Target, a bacterial OsmC-like protein: MKRTASAAWTGGLQKGAGKISTQSGILNNAQYGFKERFEESAGTNPEELIAAAHAGCFSMALAALLENEGMTPDRLETHVTVTLDKVDNAFSITAIQLELVANVPGADQASLERLANIAKRECPVSKLFNAPITLSVKLET

Starting antibody Fv: VH: EVQLQQSGTVLARPGTSVKMSCKASGYIANDDYIHWVKQRPGQGLEWIGSIAPAYDYTNYKQKFKGKAKLTAVTSASTAYMEVNSLTNEDSAVYYCTRSNRHRQRDYWGQGTLVTVSA VL: DIQMTQTTSSLSASLGDRVTIGCRASQDIRNYFNWYQQKPDGAVRLLIYYASNLYSGVPSRFSGSGSGTHFSLTISNLEQEDIGTYFCHQAYSGLKTFGSGTKLEIK

Predicted structure:
């Protein structure tokens, strides 16, 4: 299976602007740019798009693992923080933090942590990253 | 329950500086923004600026550049605003707010009254 | 800077009334628009975010509508606790802007 996306950019990095689109059209010439990495504004940025992809991938992988063990989650909420830092005069993604809050009938904290750690290691997006990935897990009752 | 606790009333002389604090209950998340808002007596709300504590990134309304300085100490869950070269125009209530758009959180502190008098 | 205009500075209404407060943005801000309430004691809270979404804990008699440049807040079945000043707010830009406010009084 193949999925596509595109970006169009005008101008220099600091004063320019870009548009980003996905195959499904859920993003359709959505605004993005350099300042959107730091400001609370209407545009997007590469780091939060990576965080969104990871949150989705992790959640789907965890749901599959839970169902394999006879558990259907009522709710999985995954927050991802992608850290962009300067390393050797270049910007790199240096850390990724996953935070899971879940409501899973039939699970206990230990079983949820075990399966969530498997999802962290095995989801396709996790395998793409060079940066270290951390995970916190909270089971709600 | 109180989500943001601001420091107490300040009486200051013209030409001096004031530094006020805004303490969050719990921790400041990596994706939180802290905003500061000014309200002079009988007037509306005026946005001063914001800080992204995780990046130590500040953004200011033009008139407050060089006038206000925003900082944060994430280990203490506390944000600060310093206002320098005080004049009567700086007499106001100053609010801090904590926003997180995707976690749907928006909290306001109780305000800090600053009175500048000769 | 994006200007937010509230042309009505004050409004008087009776308990049980339906009131509408308007706000206009100087440019297209899509739905990155909020309504805030300031109580007479100075306390400020968010009412409506993303133009039409009700914030947690806000009574359902509050509703928001609009997008782009024209926005409104509607309060149905007005109650005594609704006394205060209502500010519109744009969150489209990294440089936030409030409207000048609309003071609501109950007669």
């Amino acid at each position: 299976m193949k999925r596509t996306a595109s970006a169009a950019w005008t101008g220099g990095l600091q004063k320019g602007a870009g548009k980003i689109s996905t195959q499904s059209g859920i993003l359709n010439n959505a605004q993005y740019g350099f300042k959107e990495r730091f400001e609370e504004s209407a545009g997007t940025n590469p780091e939060e798009l990576i965080a969104a992809a990871h949150a989705g991938c992790f959640s789907m992988a965890l749901a599959a693992l839970l169902e394999n063990e006879g558990m259907t989650p009522d709710r999985l909420e995954t927050h991802v923080t992608v850290t962009l830092d300067k390393v050797d005069n270049a910007f790199s993604i240096t850390a990724i933090q996953l935070e899971l809050v879940a409501n899973v009938p039939g699970a206990d904290q230990a079983s949820l942590e075990r399966l969530a750690n498997i999802a962290k290691r095995e989801c396709p997006v996790s395998k793409l990253f060079n940066a270290p990935i951390t995970l916190s897990v909270k089971l709600e009752t | 329950e109180v989500q943001l606790q601001q420091s107490g009333t300040v009486l200051a002389r013209p030409g001096t500086s004031v530094k006020m604090s805004c303490k969050a209950s719990g921790y400041i998340a990596n994706d939180d923004y802290i905003h500061w808002v000014k309200q002079r007596p009988g007037q509306g709300l005026e946005w001063i600026g914001s800080i992204a504590p995780a990046y130590d990134y500040t953004n200011y309304k033009q008139k407050f550049k060089g006038k206000a300085k925003l900082t944060a100490v994430t280990s203490a869950s506390t944000a600060y605003m310093e206002v320098n070269s005080l004049t009567n125009e700086d007499s106001a209530v100053y609010y801090c707010t904590r926003s997180n758009r995707h976690r749907q959180r928006d909290y306001w502190g109780q305000g800090t009254l600053v009175t500048v008098s000769a | 800077d994006i200007q937010m205009t509230q042309t009505t500075s004050s409004l008087s209404a009776s308990l049980g009334d339906r009131v509408t407060i308007g706000c206009r943005a100087s440019q297209d801000i899509r739905n990155y628009f909020n309504w805030y309430q300031q109580k007479p004691d100075g306390a400020v809270r968010l009412l409506i975010y993303y133009a039409s979404n009700l914030y947690s804990g806000v009574p359902s008699r509050f509703s928001g509508s609009g997008s782009g440049t024209h926005f409104s807040l509607t309060i149905s079945n007005l109650e005594q606790e609704d006394i205060g000043t209502y500010f519109c707010h744009q969150a489209y830009s990294g440089l936030k802007t409030f409207g000048s406010g609309t003071k609501l009084e109950i007669k």

The site runs from target helix residues R37 and F38 into the loop E39, E40, S41 and A42, and includes strand residues H79, T81 and E99. Antibody residues are marked VH or VL and numbered sequentially along each chain. All structures and binding outcomes here are computer predictions, not measurements. The starting design is the current lead until a variant outranks it.

## Round 1

What does VH R101G + VL Y32R do?

Result: The pair is predicted to impair binding. VH R101 and VL Y32 hydrogen-bond to the backbone of target S41 and A42, respectively, and the tyrosine also packs against A42. The variant has no reliable pose, and either loss could be responsible.

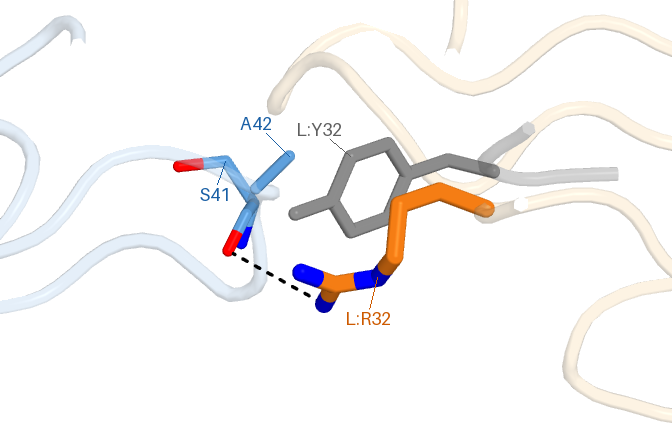
VL Y32R near target S41 and A42, with the old side chain gray, the new one orange and the target blue. The close-ups each come from a single predicted structure, whose polar contacts are dashed; the discussion ignores those that don't recur across predictions.

## Round 2

How does VL Y32E fare?

Result: It is predicted to impair binding severely, leaving the pose uncertain. Glutamate probably replaces the ring poorly against target A42's methyl group, and it brings negative charge toward an acidic loop.

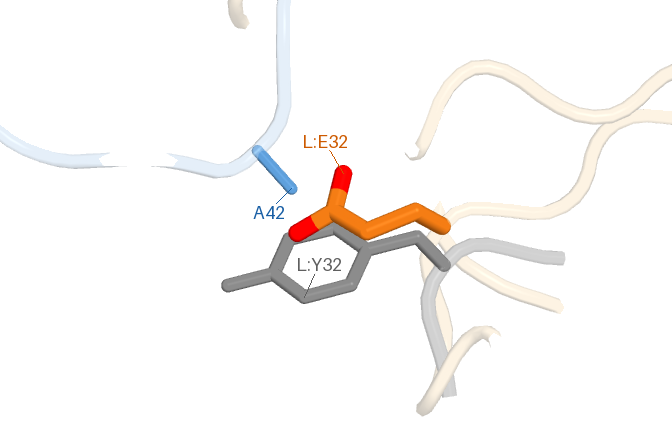
VL Y32E beside target A42.

## Round 3

What follows from VH S99A + VH R101Y + VL K96R?

Result: Predicted binding is greatly impaired, with no dependable pose. VH S99 hydrogen-bonds to target E40, VL K96 to that residue's backbone, and VH R101 to the backbone of target S41. Alanine lacks the hydroxyl and the other replacements reposition their donors, which may unsettle this network.

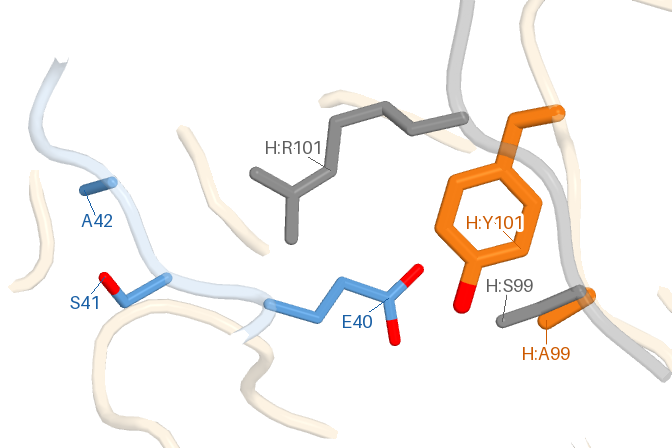
VH R101Y + VH S99A overlaid on the earlier pose, with target E40, S41 and A42.

## Round 4

What about VH Y33A + VL Y92D?

Result: These changes are predicted to impair binding sharply. VH Y33 hydrogen-bonds to target F38's backbone and lies against E39 and E40, while VL Y92 packs on target A42 and bonds to it backbone to backbone. Removing both rings plausibly explains why no clear pose remains.

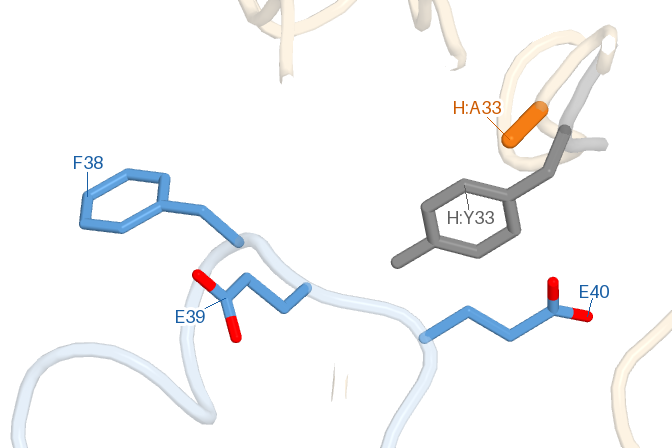
VH Y33A overlaid on the earlier pose, with target F38, E39 and E40.

## Round 5

How does VH S99Y + VL A91L compare?

Result: It is predicted to impair binding. VH S99 hydrogen-bonds to target E40, and VL A91 only grazes target E40 through A42. Larger side chains may crowd the loop, though the pose is too uncertain to tell.

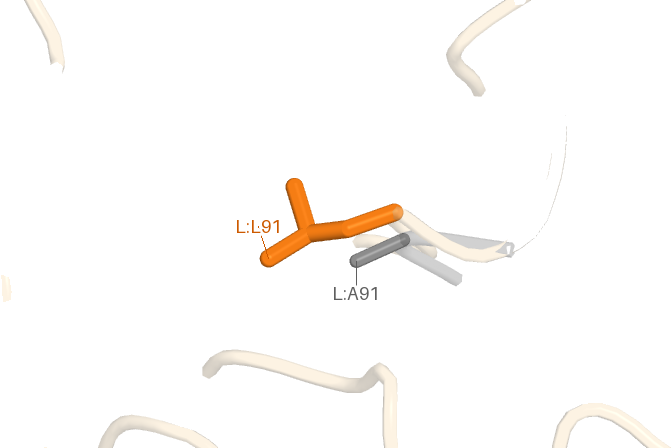
A close-up of VL A91L.

## Round 6

What is the effect of VL S93T?

Result: Predicted binding is essentially unchanged, so the current lead stays. Threonine, like serine, merely brushes target E40 and S41. VL Y32 loses its hydrogen bond to target A42's backbone, suggesting that bond contributes little.

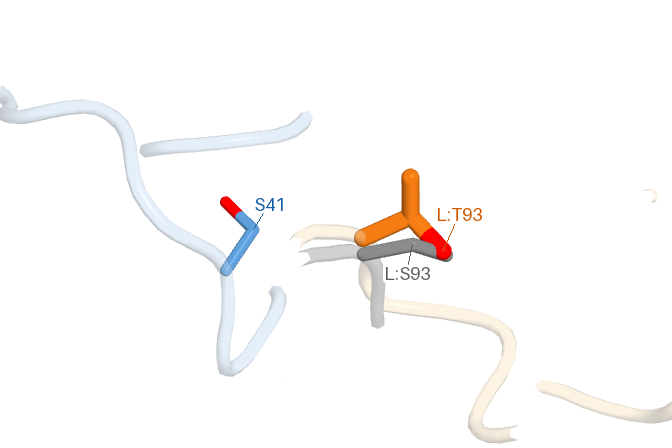
VL S93T beside target S41.

## Round 7

What happens with VL R30K + VL Y92F?

Result: The pair is predicted to leave binding about level and is not kept. Lysine loses the arginine's hydrogen bond to target A42's backbone. Phenylalanine preserves the packing and backbone bond with A42, so the hydroxyl of VL Y92 appears dispensable.

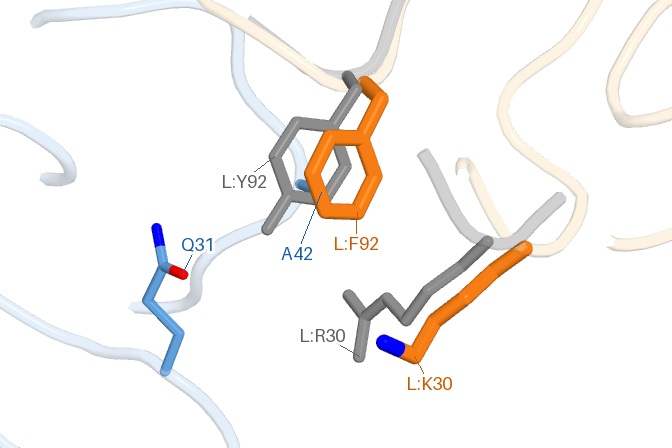
VL Y92F + VL R30K with target Q31 and A42.

## Round 8

What does VH S99D do?

Result: This single change is predicted to impair binding drastically, with no trustworthy pose. Serine can donate a hydrogen bond to target E40, whereas aspartate would face it with a like charge. Together with the alanine and tyrosine variants, this suggests a need for a small, neutral donor.

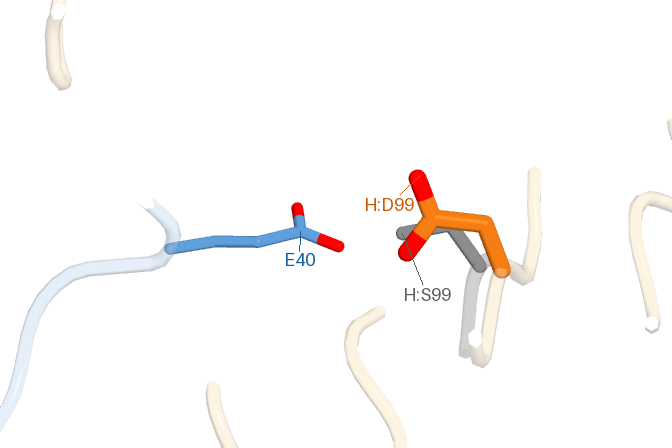
VH S99D overlaid on the earlier pose, with target E40.

## Round 9

How does VH Y57F + VH R103G + VL Y32F fare?

Result: The combination is predicted to impair binding heavily, and no convincing pose emerges. It removes the hydroxyls bonding VH Y57 to target E39 and VL Y32 to target A42. Glycine also gives up VH R103's packing on target H79 and salt bridge to E99. The individual costs cannot be separated here.

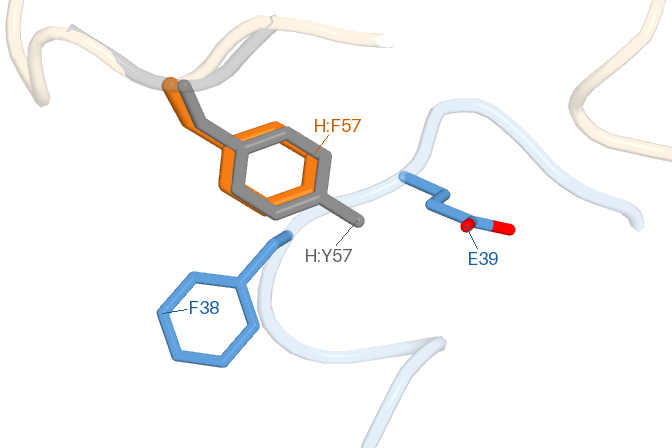
VH Y57F overlaid on the earlier pose, with target F38 and E39.

## Round 10

And VL Y32F alone?

Result: It is predicted to improve binding and becomes the current lead. The ring still packs against target A42, without the hydrogen bond. Given the arginine and glutamate variants, this spot seems to favor a nonpolar ring. The drop in round 9 probably comes from the VH changes.

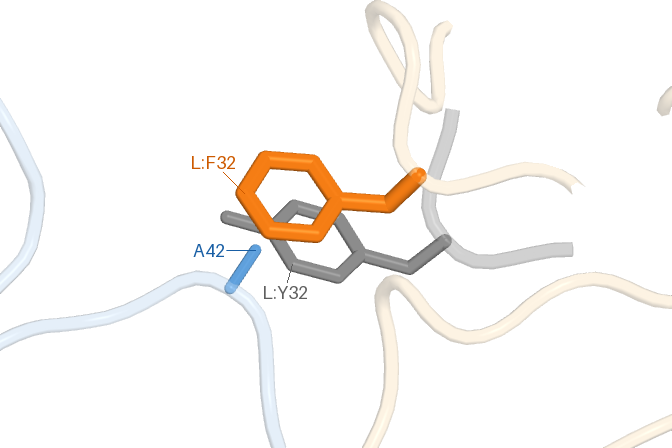
VL Y32F beside target A42.

## Round 11

What comes of VH Y55F + VH Y57F + VL S93L?

Result: Modelled binding is strongly impaired, and the pose becomes unreliable. Both tyrosines pack against target F38, and VH Y57 also contacts and hydrogen-bonds to E39. VL S93 sits at the fringe of target E40 and S41. Lost hydroxyls or leucine's bulk could be responsible; VH Y57F is suspect from round 9 but is not isolated.

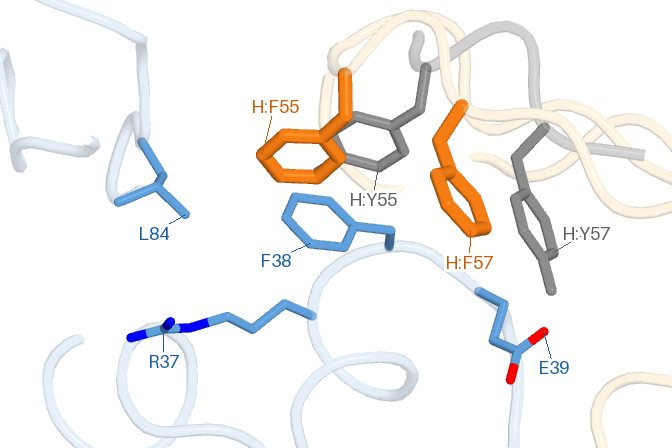
VH Y57F + VH Y55F with target R37, F38, E39 and L84.

## Round 12

How does VH N30D + VH H102V compare?

Result: The pair is predicted to improve binding, and both changes carry forward. VH position 30 loses a faint contact with target T81, while valine packs on target H79 as histidine does. VH R101 gains packing against target E40, which may help, but the contacts do not clearly explain the gain.

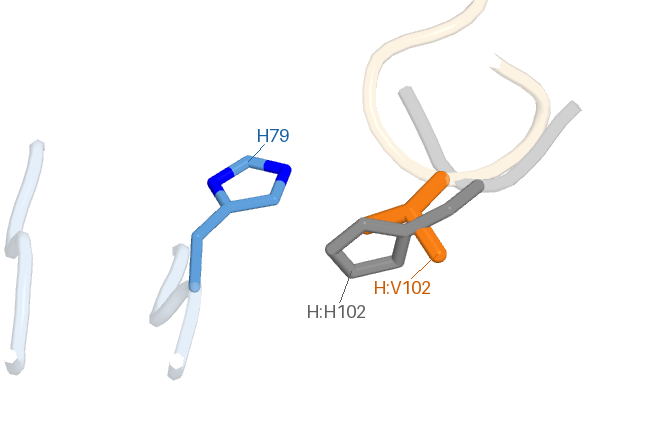
VH H102V beside target H79.

## Round 13

What does VL G94K do?

Result: No appreciable change in binding is predicted, and the current lead stays. Glycine hardly reaches the target loop, whereas lysine packs against target E39 and forms a salt bridge with it. Meanwhile VH R101 stops packing on target E40, possibly cancelling any benefit.

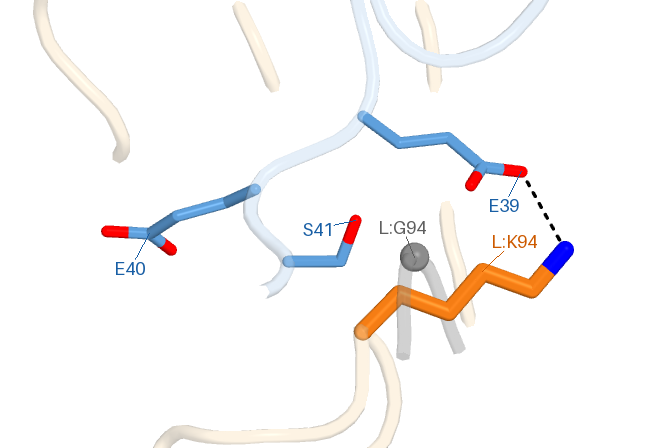
VL G94K with target E39, E40 and S41.

## Round 14

What about VH D31T + VH Y55W + VL A91V?

Result: Together they are predicted to improve binding and become the current lead. Tryptophan keeps the packing on target F38 and adds a hydrogen bond to its backbone, plausibly through the indole NH. Threonine newly grazes target T81, valine remains marginal to the loop, and VH Y27 gains a hydrogen bond to target E99. No single change can be credited.

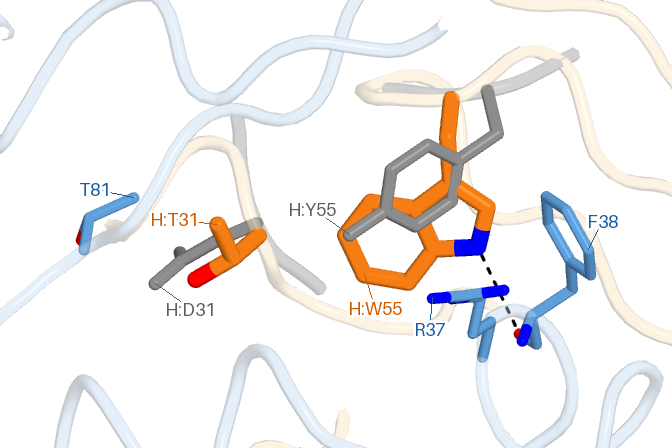
VH Y55W + VH D31T with target R37, F38 and T81.

## Round 15

What follows from VH Y27H + VH R103G?

Result: They are predicted to impair binding markedly, leaving no reliable pose. Both original residues engage target E99, the tyrosine by hydrogen bond and the arginine by salt bridge. Histidine is shorter and glycine has no side chain, so the hold on E99 and the packing on target H79 probably suffer.

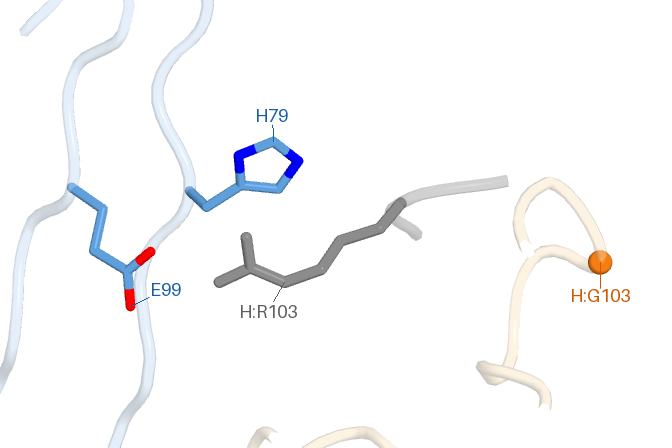
VH R103G overlaid on the earlier pose, with target H79 and E99.

## Round 16

How does VH R103I + VL G94S fare?

Result: Predicted binding is impaired by a wide margin. Isoleucine still packs on target H79 but cannot form the salt bridge to E99. Serine gains packing and a hydrogen bond with target E39, and VH W55 reaches target L84. However, VH Y27, Y33 and W55 lose hydrogen bonds to target E99, E39's backbone and F38's backbone, respectively. Every variant lacking VH R103 falls steeply, suggesting its charge matters, though it is never changed alone.

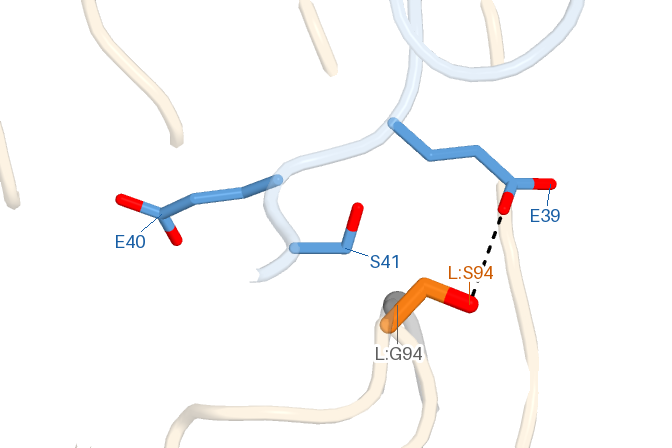
VL G94S with target E39, E40 and S41.

## Round 17

What happens with VL R30S + VL F32S + VL V91I?

Result: The set is predicted to impair binding. VL position 30 loses its hydrogen bond to target A42's backbone, serine at 32 scarcely reaches A42, and isoleucine stays peripheral. Since round 7 tolerates losing that bond, the missing ring is the likelier cause.

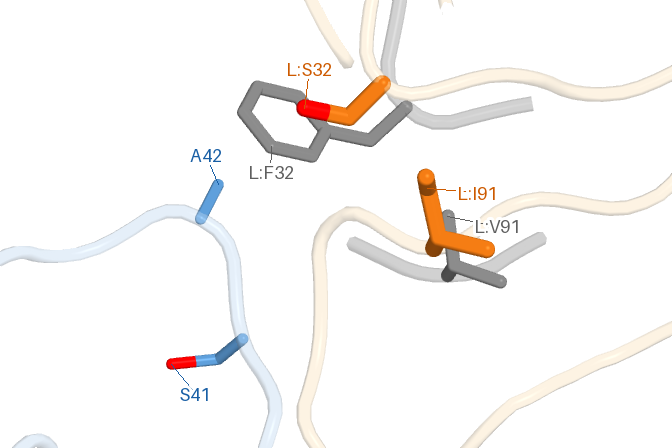
VL V91I + VL F32S with target S41 and A42.

## What this target wants

The best design overall comes from round 14 and carries VH N30D + VH D31T + VH Y55W + VH H102V + VL Y32F + VL A91V. Its predicted binding is far better than the start's, with moderate confidence in the interface.

Final design: VH: EVQLQQSGTVLARPGTSVKMSCKASGYIADTDYIHWVKQRPGQGLEWIGSIAPAWDYTNYKQKFKGKAKLTAVTSASTAYMEVNSLTNEDSAVYYCTRSNRVRQRDYWGQGTLVTVSA VL: DIQMTQTTSSLSASLGDRVTIGCRASQDIRNFFNWYQQKPDGAVRLLIYYASNLYSGVPSRFSGSGSGTHFSLTISNLEQEDIGTYFCHQVYSGLKTFGSGTKLEIK

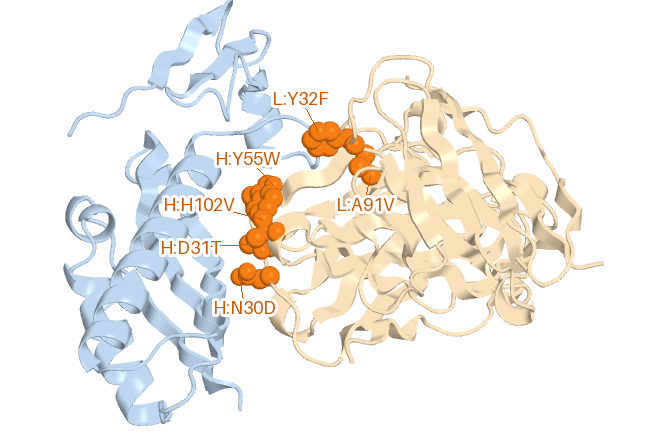
The final complex, with the target pale blue, the antibody pale orange and side chains that differ from the start as orange spheres.

The predictions favor surrounding target E40 with hydrogen-bond donors and positive charge: a small serine at VH 99, VH H35, a salt bridge from VH R101, and VL K96 at the backbone. They favor aromatic rings at VH Y33, W55 and Y57 around target F38 and E39, and at VL 32 and 92 against target A42, where phenylalanine is preferred at 32 and appears adequate at 92. On the strands, they favor VH R103 spanning target H79 and E99, supported by VH Y27.

The clearest things to avoid are acidic side chains at VH 99 and VL 32. Combined changes also argue against removing the interface rings, replacing VH R103 or dropping VH Y57's hydroxyl. An extra contact from VL 94 to target E39 brings no predicted gain in the variants tried.